A glutamate near the end of a helix is our landmark on this target, a GNAT family acetyltransferase from Bacillaceae. The binder was an antibody Fv, numbered here sequentially along each chain. Its residues are marked VH or VL, and unmarked ones are the target's. Every structure and outcome was predicted by computer, with no experimental check.

The target sequence: MNYSTASLKGEDLVSCVELFRTIFQSAPWLESWSVPAVEERLRDLMNTPKSFGLALYAEGKMIGFTIGNSRRTSGGWNFYIAEFCIDNRLQGRGAGSFLMRSLEEFLEEKGVSSINLLTSHAGDAADFYIKNGFVEKENRIVMVKQT

The starting design: VH: QVQLQQSDAELVKPGASVKISCKASGYTFSSKFYHWAKQKPEQGLEWIGYIDAYSGITKYNEKFKGKATLTADKSSSTAYMQLNSLTSEDSAVYFCKRGNVLHWGQGTTLTVSS VL: DIQMTQSPASLSVSVGETVTITCRASENIQIWLAWYQQKQGKSPQLLVYAASTLKDGVPSRFSGSGSGTQYSLKINSLQSEDFGSYYCQHYTSPPVTFGGGTRLEIK

The two are predicted to dock like this:
Amino acid sequence: MNYSTASLKGEDLVSCVELFRTIFQSAPWLESWSVPAVEERLRDLMNTPKSFGLALYAEGKMIGFTIGNSRRTSGGWNFYIAEFCIDNRLQGRGAGSFLMRSLEEFLEEKGVSSINLLTSHAGDAADFYIKNGFVEKENRIVMVKQT
Amino acid sequence: QVQLQQSDAELVKPGASVKISCKASGYTFSSKFYHWAKQKPEQGLEWIGYIDAYSGITKYNEKFKGKATLTADKSSSTAYMQLNSLTSEDSAVYFCKRGNVLHWGQGTTLTVSS
Amino acid sequence: DIQMTQSPASLSVSVGETVTITCRASENIQIWLAWYQQKQGKSPQLLVYAASTLKDGVPSRFSGSGSGTQYSLKINSLQSEDFGSYYCQHYTSPPVTFGGGTRLEIK
């Protein structure tokens, strides 16, 4: 499979919305997303300060994307991956790892020294990130309060 | 600590092929992208393409499709560019790079002359 | 692809003068622009990255500025070793591209 990446742009929003909904409404996620809600989320991410994103293509078709933003820390820049989406039919075929390596190339040269994200144990998501060099931060927890 | 050592200058005849090497020293060869650029004398730089050394996936500038072929050999930590069907327009200095900005090879001069 | 338009194509100036070279991108590249100096027969040498960050060891007479689509490299009080060619390059996202170059010559 011959993959390529390109800068994620506002004109890509429709494709990203469709792909996002397809992925996150399917197992293991089973989330309910309206088109307007996904569109709002992705547009907000694109408009976040120091946002950066890549679209992933195979044979001229977008099959994935990632988007996040750089955040200043005491020791440099941290990049938070807000979304990392690969077409379900192409998972396990190196597409996600290629998108990750492509992202890392640009982040290194932008001065980013660390990358973080939130993921779940559902499906293969955590295993994918571990394979790509991520480690679990055991000294951090996510705290939630319902309002 | 990444260093990129390119092969020596080449003098070749029109119609021939040439393969330029770019040996990386350092511990990161197979996790990186290697880019190639062309520079004709006293002129600007043109991006030729890249190879992902991990997967072998390539991308080419449309101008160089069919002209350039990029490969990588993980065992020798070496990226290669082959140029086919050489003409005088291919006479240039060719650079390999690790990534987009930070690490450049010393350049390989190619002269295509009858 | 993002096009980089660099100007001027050449300059003839004297030692001690101040020079500004500009680069315009065809779309927003935020700040992900690099400047290179190239001496004849050598590979390009990075001067500035992220639009305004000087690489270690580069003299302070060099400075970069800009954001969005407009960028500049300024050389204050030119020295004899500053003559050569200068290039900009964006590295916002693939594919990366270069400006056409500026040849800086002694008057």

That glutamate, Glu109, met CDR-H3. Nearby, Glu108 paired with VH Lys32 and VH Arg98, while VH Phe33 lay across Phe98, Arg101, Ser102 and Glu105.

The first candidate combined VH I57L and VH V101K, and its predicted affinity fell sharply. VH Ile57 in CDR-H2 had rested against Tyr3 and Phe98, and VH Val101 in CDR-H3 had touched Glu109 and made a backbone hydrogen bond with it. No reliable pose emerged, and neither replacement could be blamed alone.

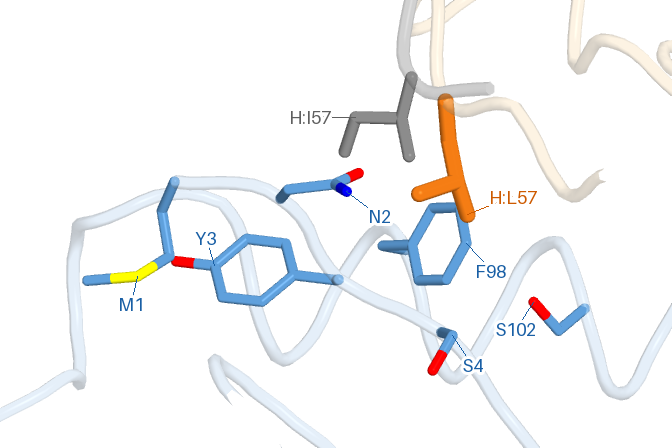
VH I57L overlaid on the earlier pose near Tyr3 and Phe98, with the old side chain gray, the new one orange and target residues blue. Dashes in these pictures mark polar contacts in a single prediction; some don't hold up in repeat predictions, and the text doesn't count them.

Next came VH R98K, whose predicted effect on binding was unfavorable. Both side chains formed a salt bridge from CDR-H3 to Glu108, so the contacts did not explain the loss. Arginine's broader charged group may suit this acidic patch better.

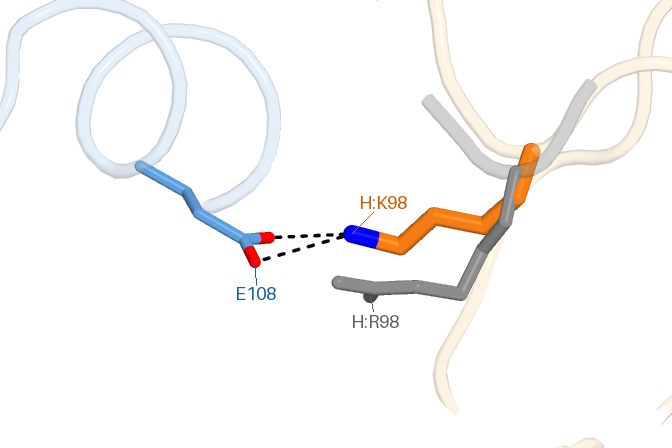
VH R98K beside Glu108.

The form with VL Y49F and VL T92Q was predicted to grip more tightly. Framework position 49 had no consistent contact with either ring. In CDR-L3, VL Thr92 had only grazed Phe106, whereas the glutamine gained a backbone hydrogen bond with Lys110. That bond may have helped, though the replacements were never separated. Both were carried forward.

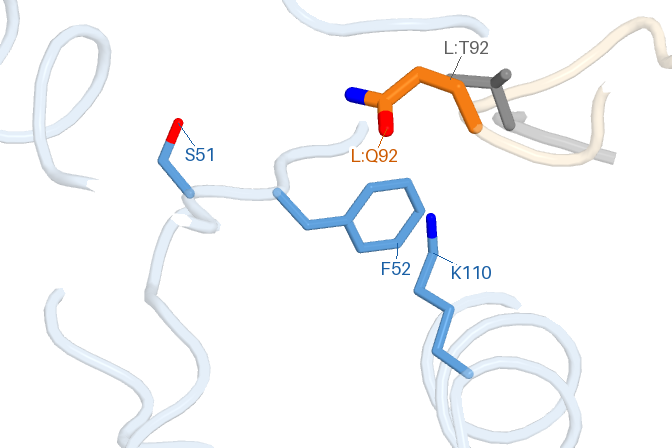
VL T92Q near Ser51, Phe52 and Lys110.

Next to the best design so far, the VL Q30S candidate was predicted to bind about equally well. The CDR-L1 glutamine had leaned on Lys50 and hydrogen-bonded to the backbone of Lys50 and Ser51. The shorter serine made no lasting contact, suggesting that those interactions were worth little. The glutamine stayed.

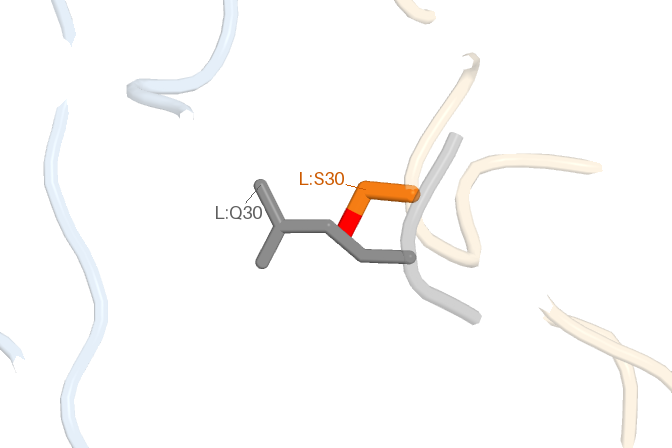
VL Q30S with the old binder overlaid on the new pose, and no target residue close enough to draw.

Think of the following replacement, VH K59F, as a predicted upgrade. The CDR-H2 lysine had touched Ser4 and hydrogen-bonded to the backbone of Thr5. Phenylalanine kept only the Ser4 contact, while VH Asn100 gained contact with Glu109. A rigid ring may cover this strand at less cost than a flexible, charged chain. It joined the best design so far.

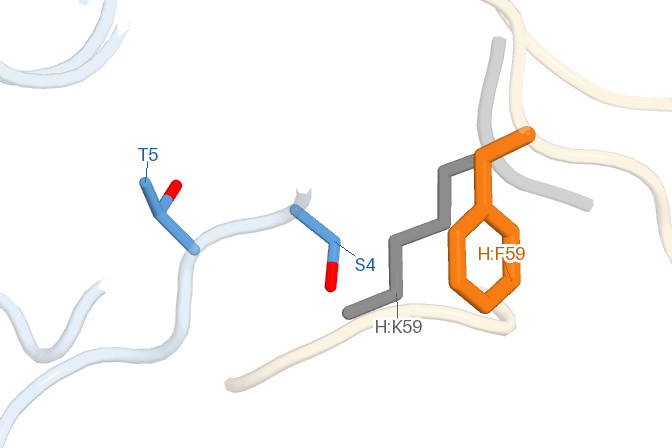
VH K59F beside Ser4 and Thr5.

Within the binder, VH Y50V together with VH V101K lowered the computed affinity. In CDR-H2, valine lost the contact that tyrosine had made with Phe98. The lysine still touched Glu109 and added a salt bridge, and VL Trp32 picked up Lys110. But VH Asn100 lost both its hydrogen bonds to Glu109 and its contact with Phe106. Either replacement could have been responsible.

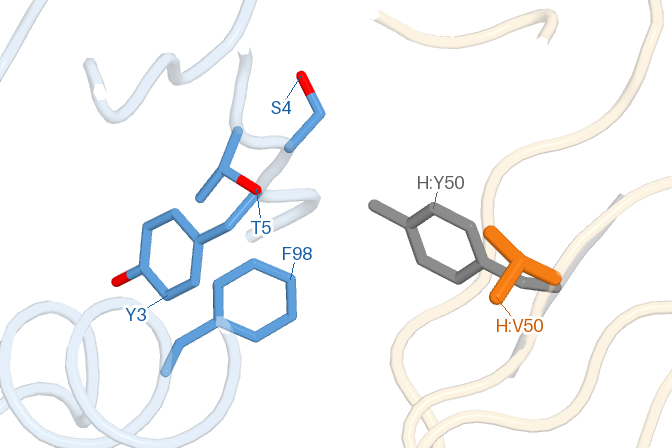
VH Y50V near Tyr3, Ser4, Thr5 and Phe98.

For VH F33V, the predicted effect was strongly unfavorable. The CDR-H1 ring had spanned four helix residues, and valine reached only Glu105. The backbone hydrogen bond from VH Asn100 to Glu109 also vanished, as did a salt bridge from VL Glu27 to Lys9. The broad ring apparently helped seat the whole binder.

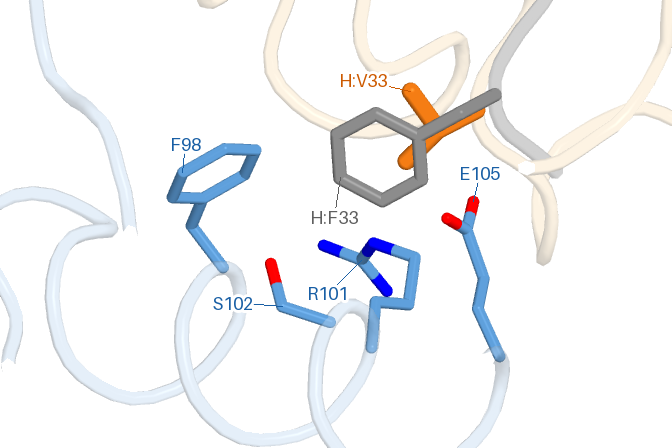
VH F33V facing Phe98, Arg101, Ser102 and Glu105.

The VH Y50W form had a looser predicted grip. Tryptophan kept the tyrosine's contact with Phe98 and reached Ser4 as well, so the contacts offered no explanation. Perhaps the larger ring fitted less comfortably.

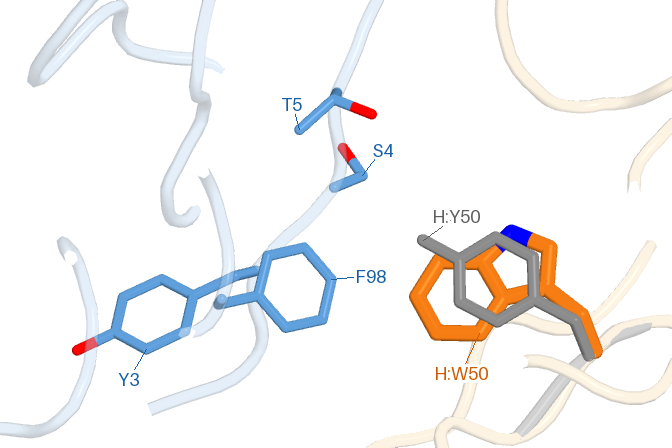
VH Y50W near Ser4 and Phe98.

Compared with the best design so far, the candidate with VH K32I and VH D52F was predicted to bind far worse. VH Lys32 in CDR-H1 had paired with Glu108, while VH Asp52 in CDR-H2 had paired with Arg101 and touched Phe98. With hydrophobic groups in their place, no trustworthy pose was found. Leaving two target charges without these partners was a plausible cause, though their shares were unknown.

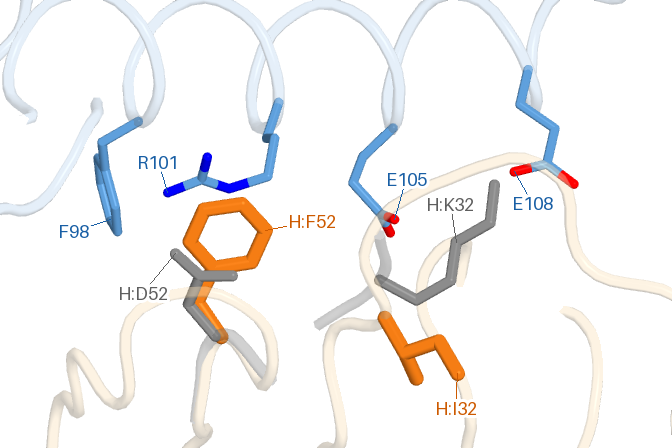
VH D52F and VH K32I overlaid on the earlier pose near Phe98, Arg101, Glu105 and Glu108.

The pairing of VH V101I and VL V96F was a step up in predicted binding. Isoleucine sat against Glu109 as valine had, and neither residue at VL 96, in CDR-L3, held a stable contact. Elsewhere, VH Arg98 gained a salt bridge to Glu105 and VH Asp52 settled against Arg101. Contacts from VH Asn100 to Phe106, VL Glu27 to Lys9 and VL Phe49 to Glu109 were lost. The added bulk may have reseated the loops, but neither replacement could claim the credit alone. Both were kept.

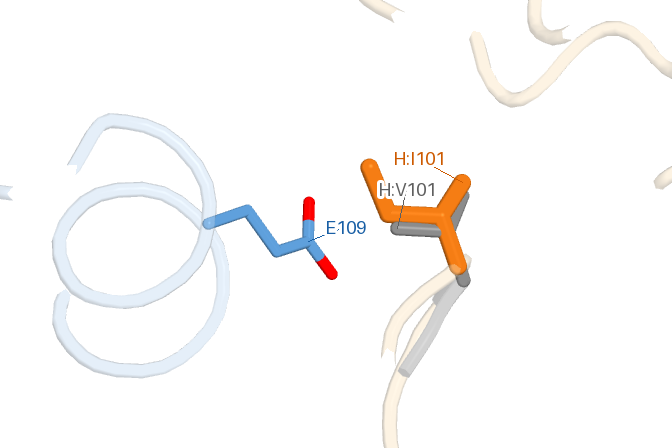
VH V101I against Glu109.

Introducing VH I101R then cut the predicted affinity severely. Isoleucine had rested on Glu109, and an arginine might seem a natural partner for that acid, yet the candidate had no dependable pose. The long, charged side chain may not have fitted there.

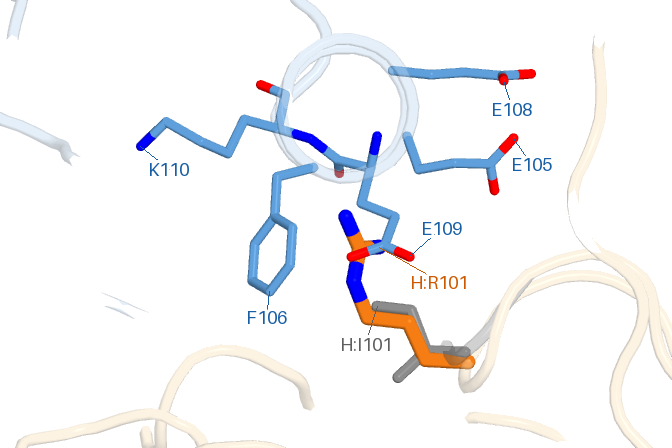
VH I101R overlaid on the earlier pose near Glu105, Glu108, Glu109 and Lys110.

VH N100G came out as highly unfavorable for predicted binding. This CDR-H3 asparagine had held Glu109 through close contact and two hydrogen bonds, one involving backbone. Glycine removes the side chain and frees the loop, and either effect could explain why no convincing pose remained.

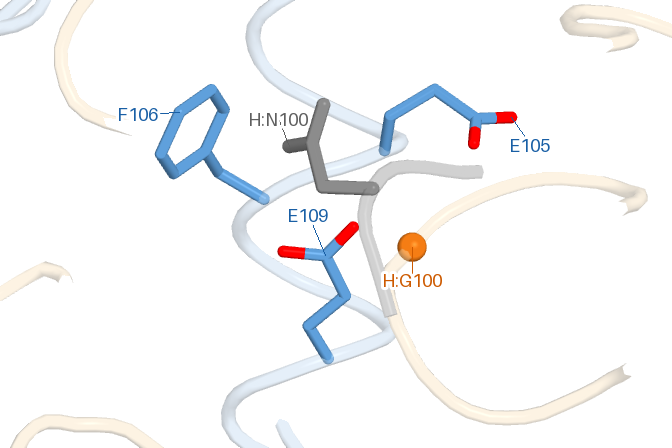
VH N100G overlaid on the earlier pose near Glu105, Phe106 and Glu109.

The VH I101K form was expected to hold the target less tightly. Lysine kept isoleucine's contact with Glu109 and added a salt bridge. However, VH Asn100 lost a hydrogen bond to Glu109, VH Arg98 lost its bridge to Glu105, and VH Leu102 left Glu108. As in the earlier candidate with this lysine and VH Y50V, the new charge seemed to disturb its neighbours' bonds.

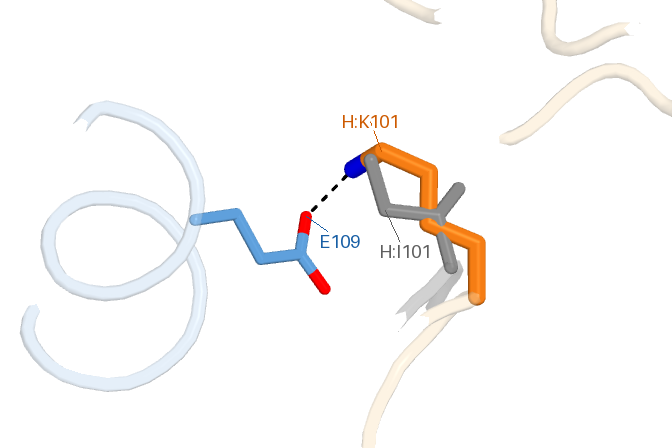
VH I101K beside Glu109.

Against the best design so far, the candidate with VH G99L and VL W32D bound far worse in the prediction. In CDR-H3, glycine had just brushed Glu105 and Glu109, and leucine pressed on both, plus Glu108. In CDR-L1, tryptophan had covered Ser7, Phe52 and Phe106, while aspartate offered only a hydrogen bond to Ser7. VL Glu27 regained Lys9 and VL Gln30 bonded to the Gly10 backbone, but VH Arg98 lost Glu105 and VH Asn100 lost a hydrogen bond to Glu109. Crowding in one loop or lost aromatic cover in the other could have been the cause.

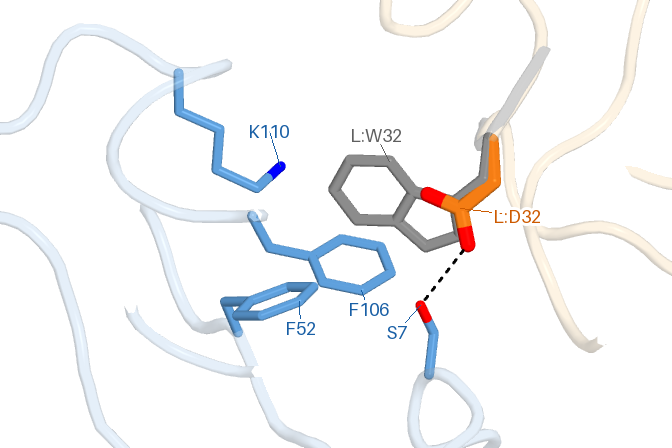
VL W32D near Ser7, Phe52, Phe106 and Lys110.

The best design overall therefore carried VH K59F, VH V101I, VL Y49F, VL T92Q and VL V96F. It was predicted to bind far better than the start, with a confidently modelled interface.

Its sequence: VH: QVQLQQSDAELVKPGASVKISCKASGYTFSSKFYHWAKQKPEQGLEWIGYIDAYSGITFYNEKFKGKATLTADKSSSTAYMQLNSLTSEDSAVYFCKRGNILHWGQGTTLTVSS VL: DIQMTQSPASLSVSVGETVTITCRASENIQIWLAWYQQKQGKSPQLLVFAASTLKDGVPSRFSGSGSGTQYSLKINSLQSEDFGSYYCQHYQSPPFTFGGGTRLEIK

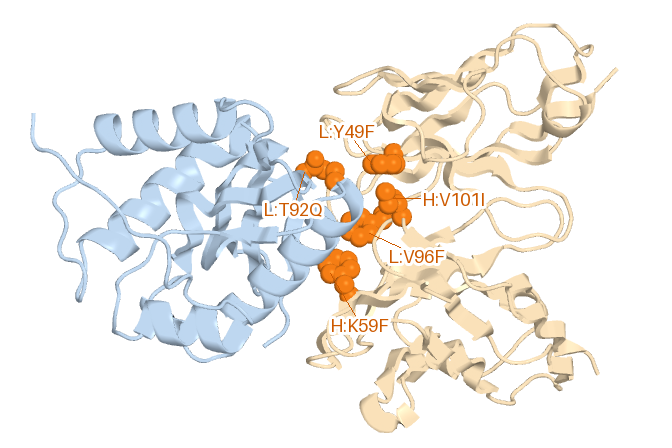
The final complex, with the target pale blue, the binder pale orange and side chains that differ from the start as orange spheres.

So what does this target want? The predictions favored a broad aromatic ring at VH 33 across the helix, phenylalanine at VH 59 against Ser4, and tyrosine over tryptophan at VH 50. On the acidic patch, they favored arginine at VH 98 for Glu105 and Glu108, and asparagine at VH 100 to hydrogen-bond with Glu109.

Other preferences rested partly or wholly on paired replacements. These were a branched hydrophobic residue at VH 101, the charges of VH Lys32 and VH Asp52, glycine at VH 99, and VL Trp32 over Phe52 and Phe106. VL Gln92, which ended up bonded to the Ser7 backbone, belonged in this group too.

The predictions argued against shrinking VH 33 or VH 100, and against a positive charge at VH 101. Beside Glu109, preserving the existing hydrogen bonds appeared to matter more than adding a salt bridge.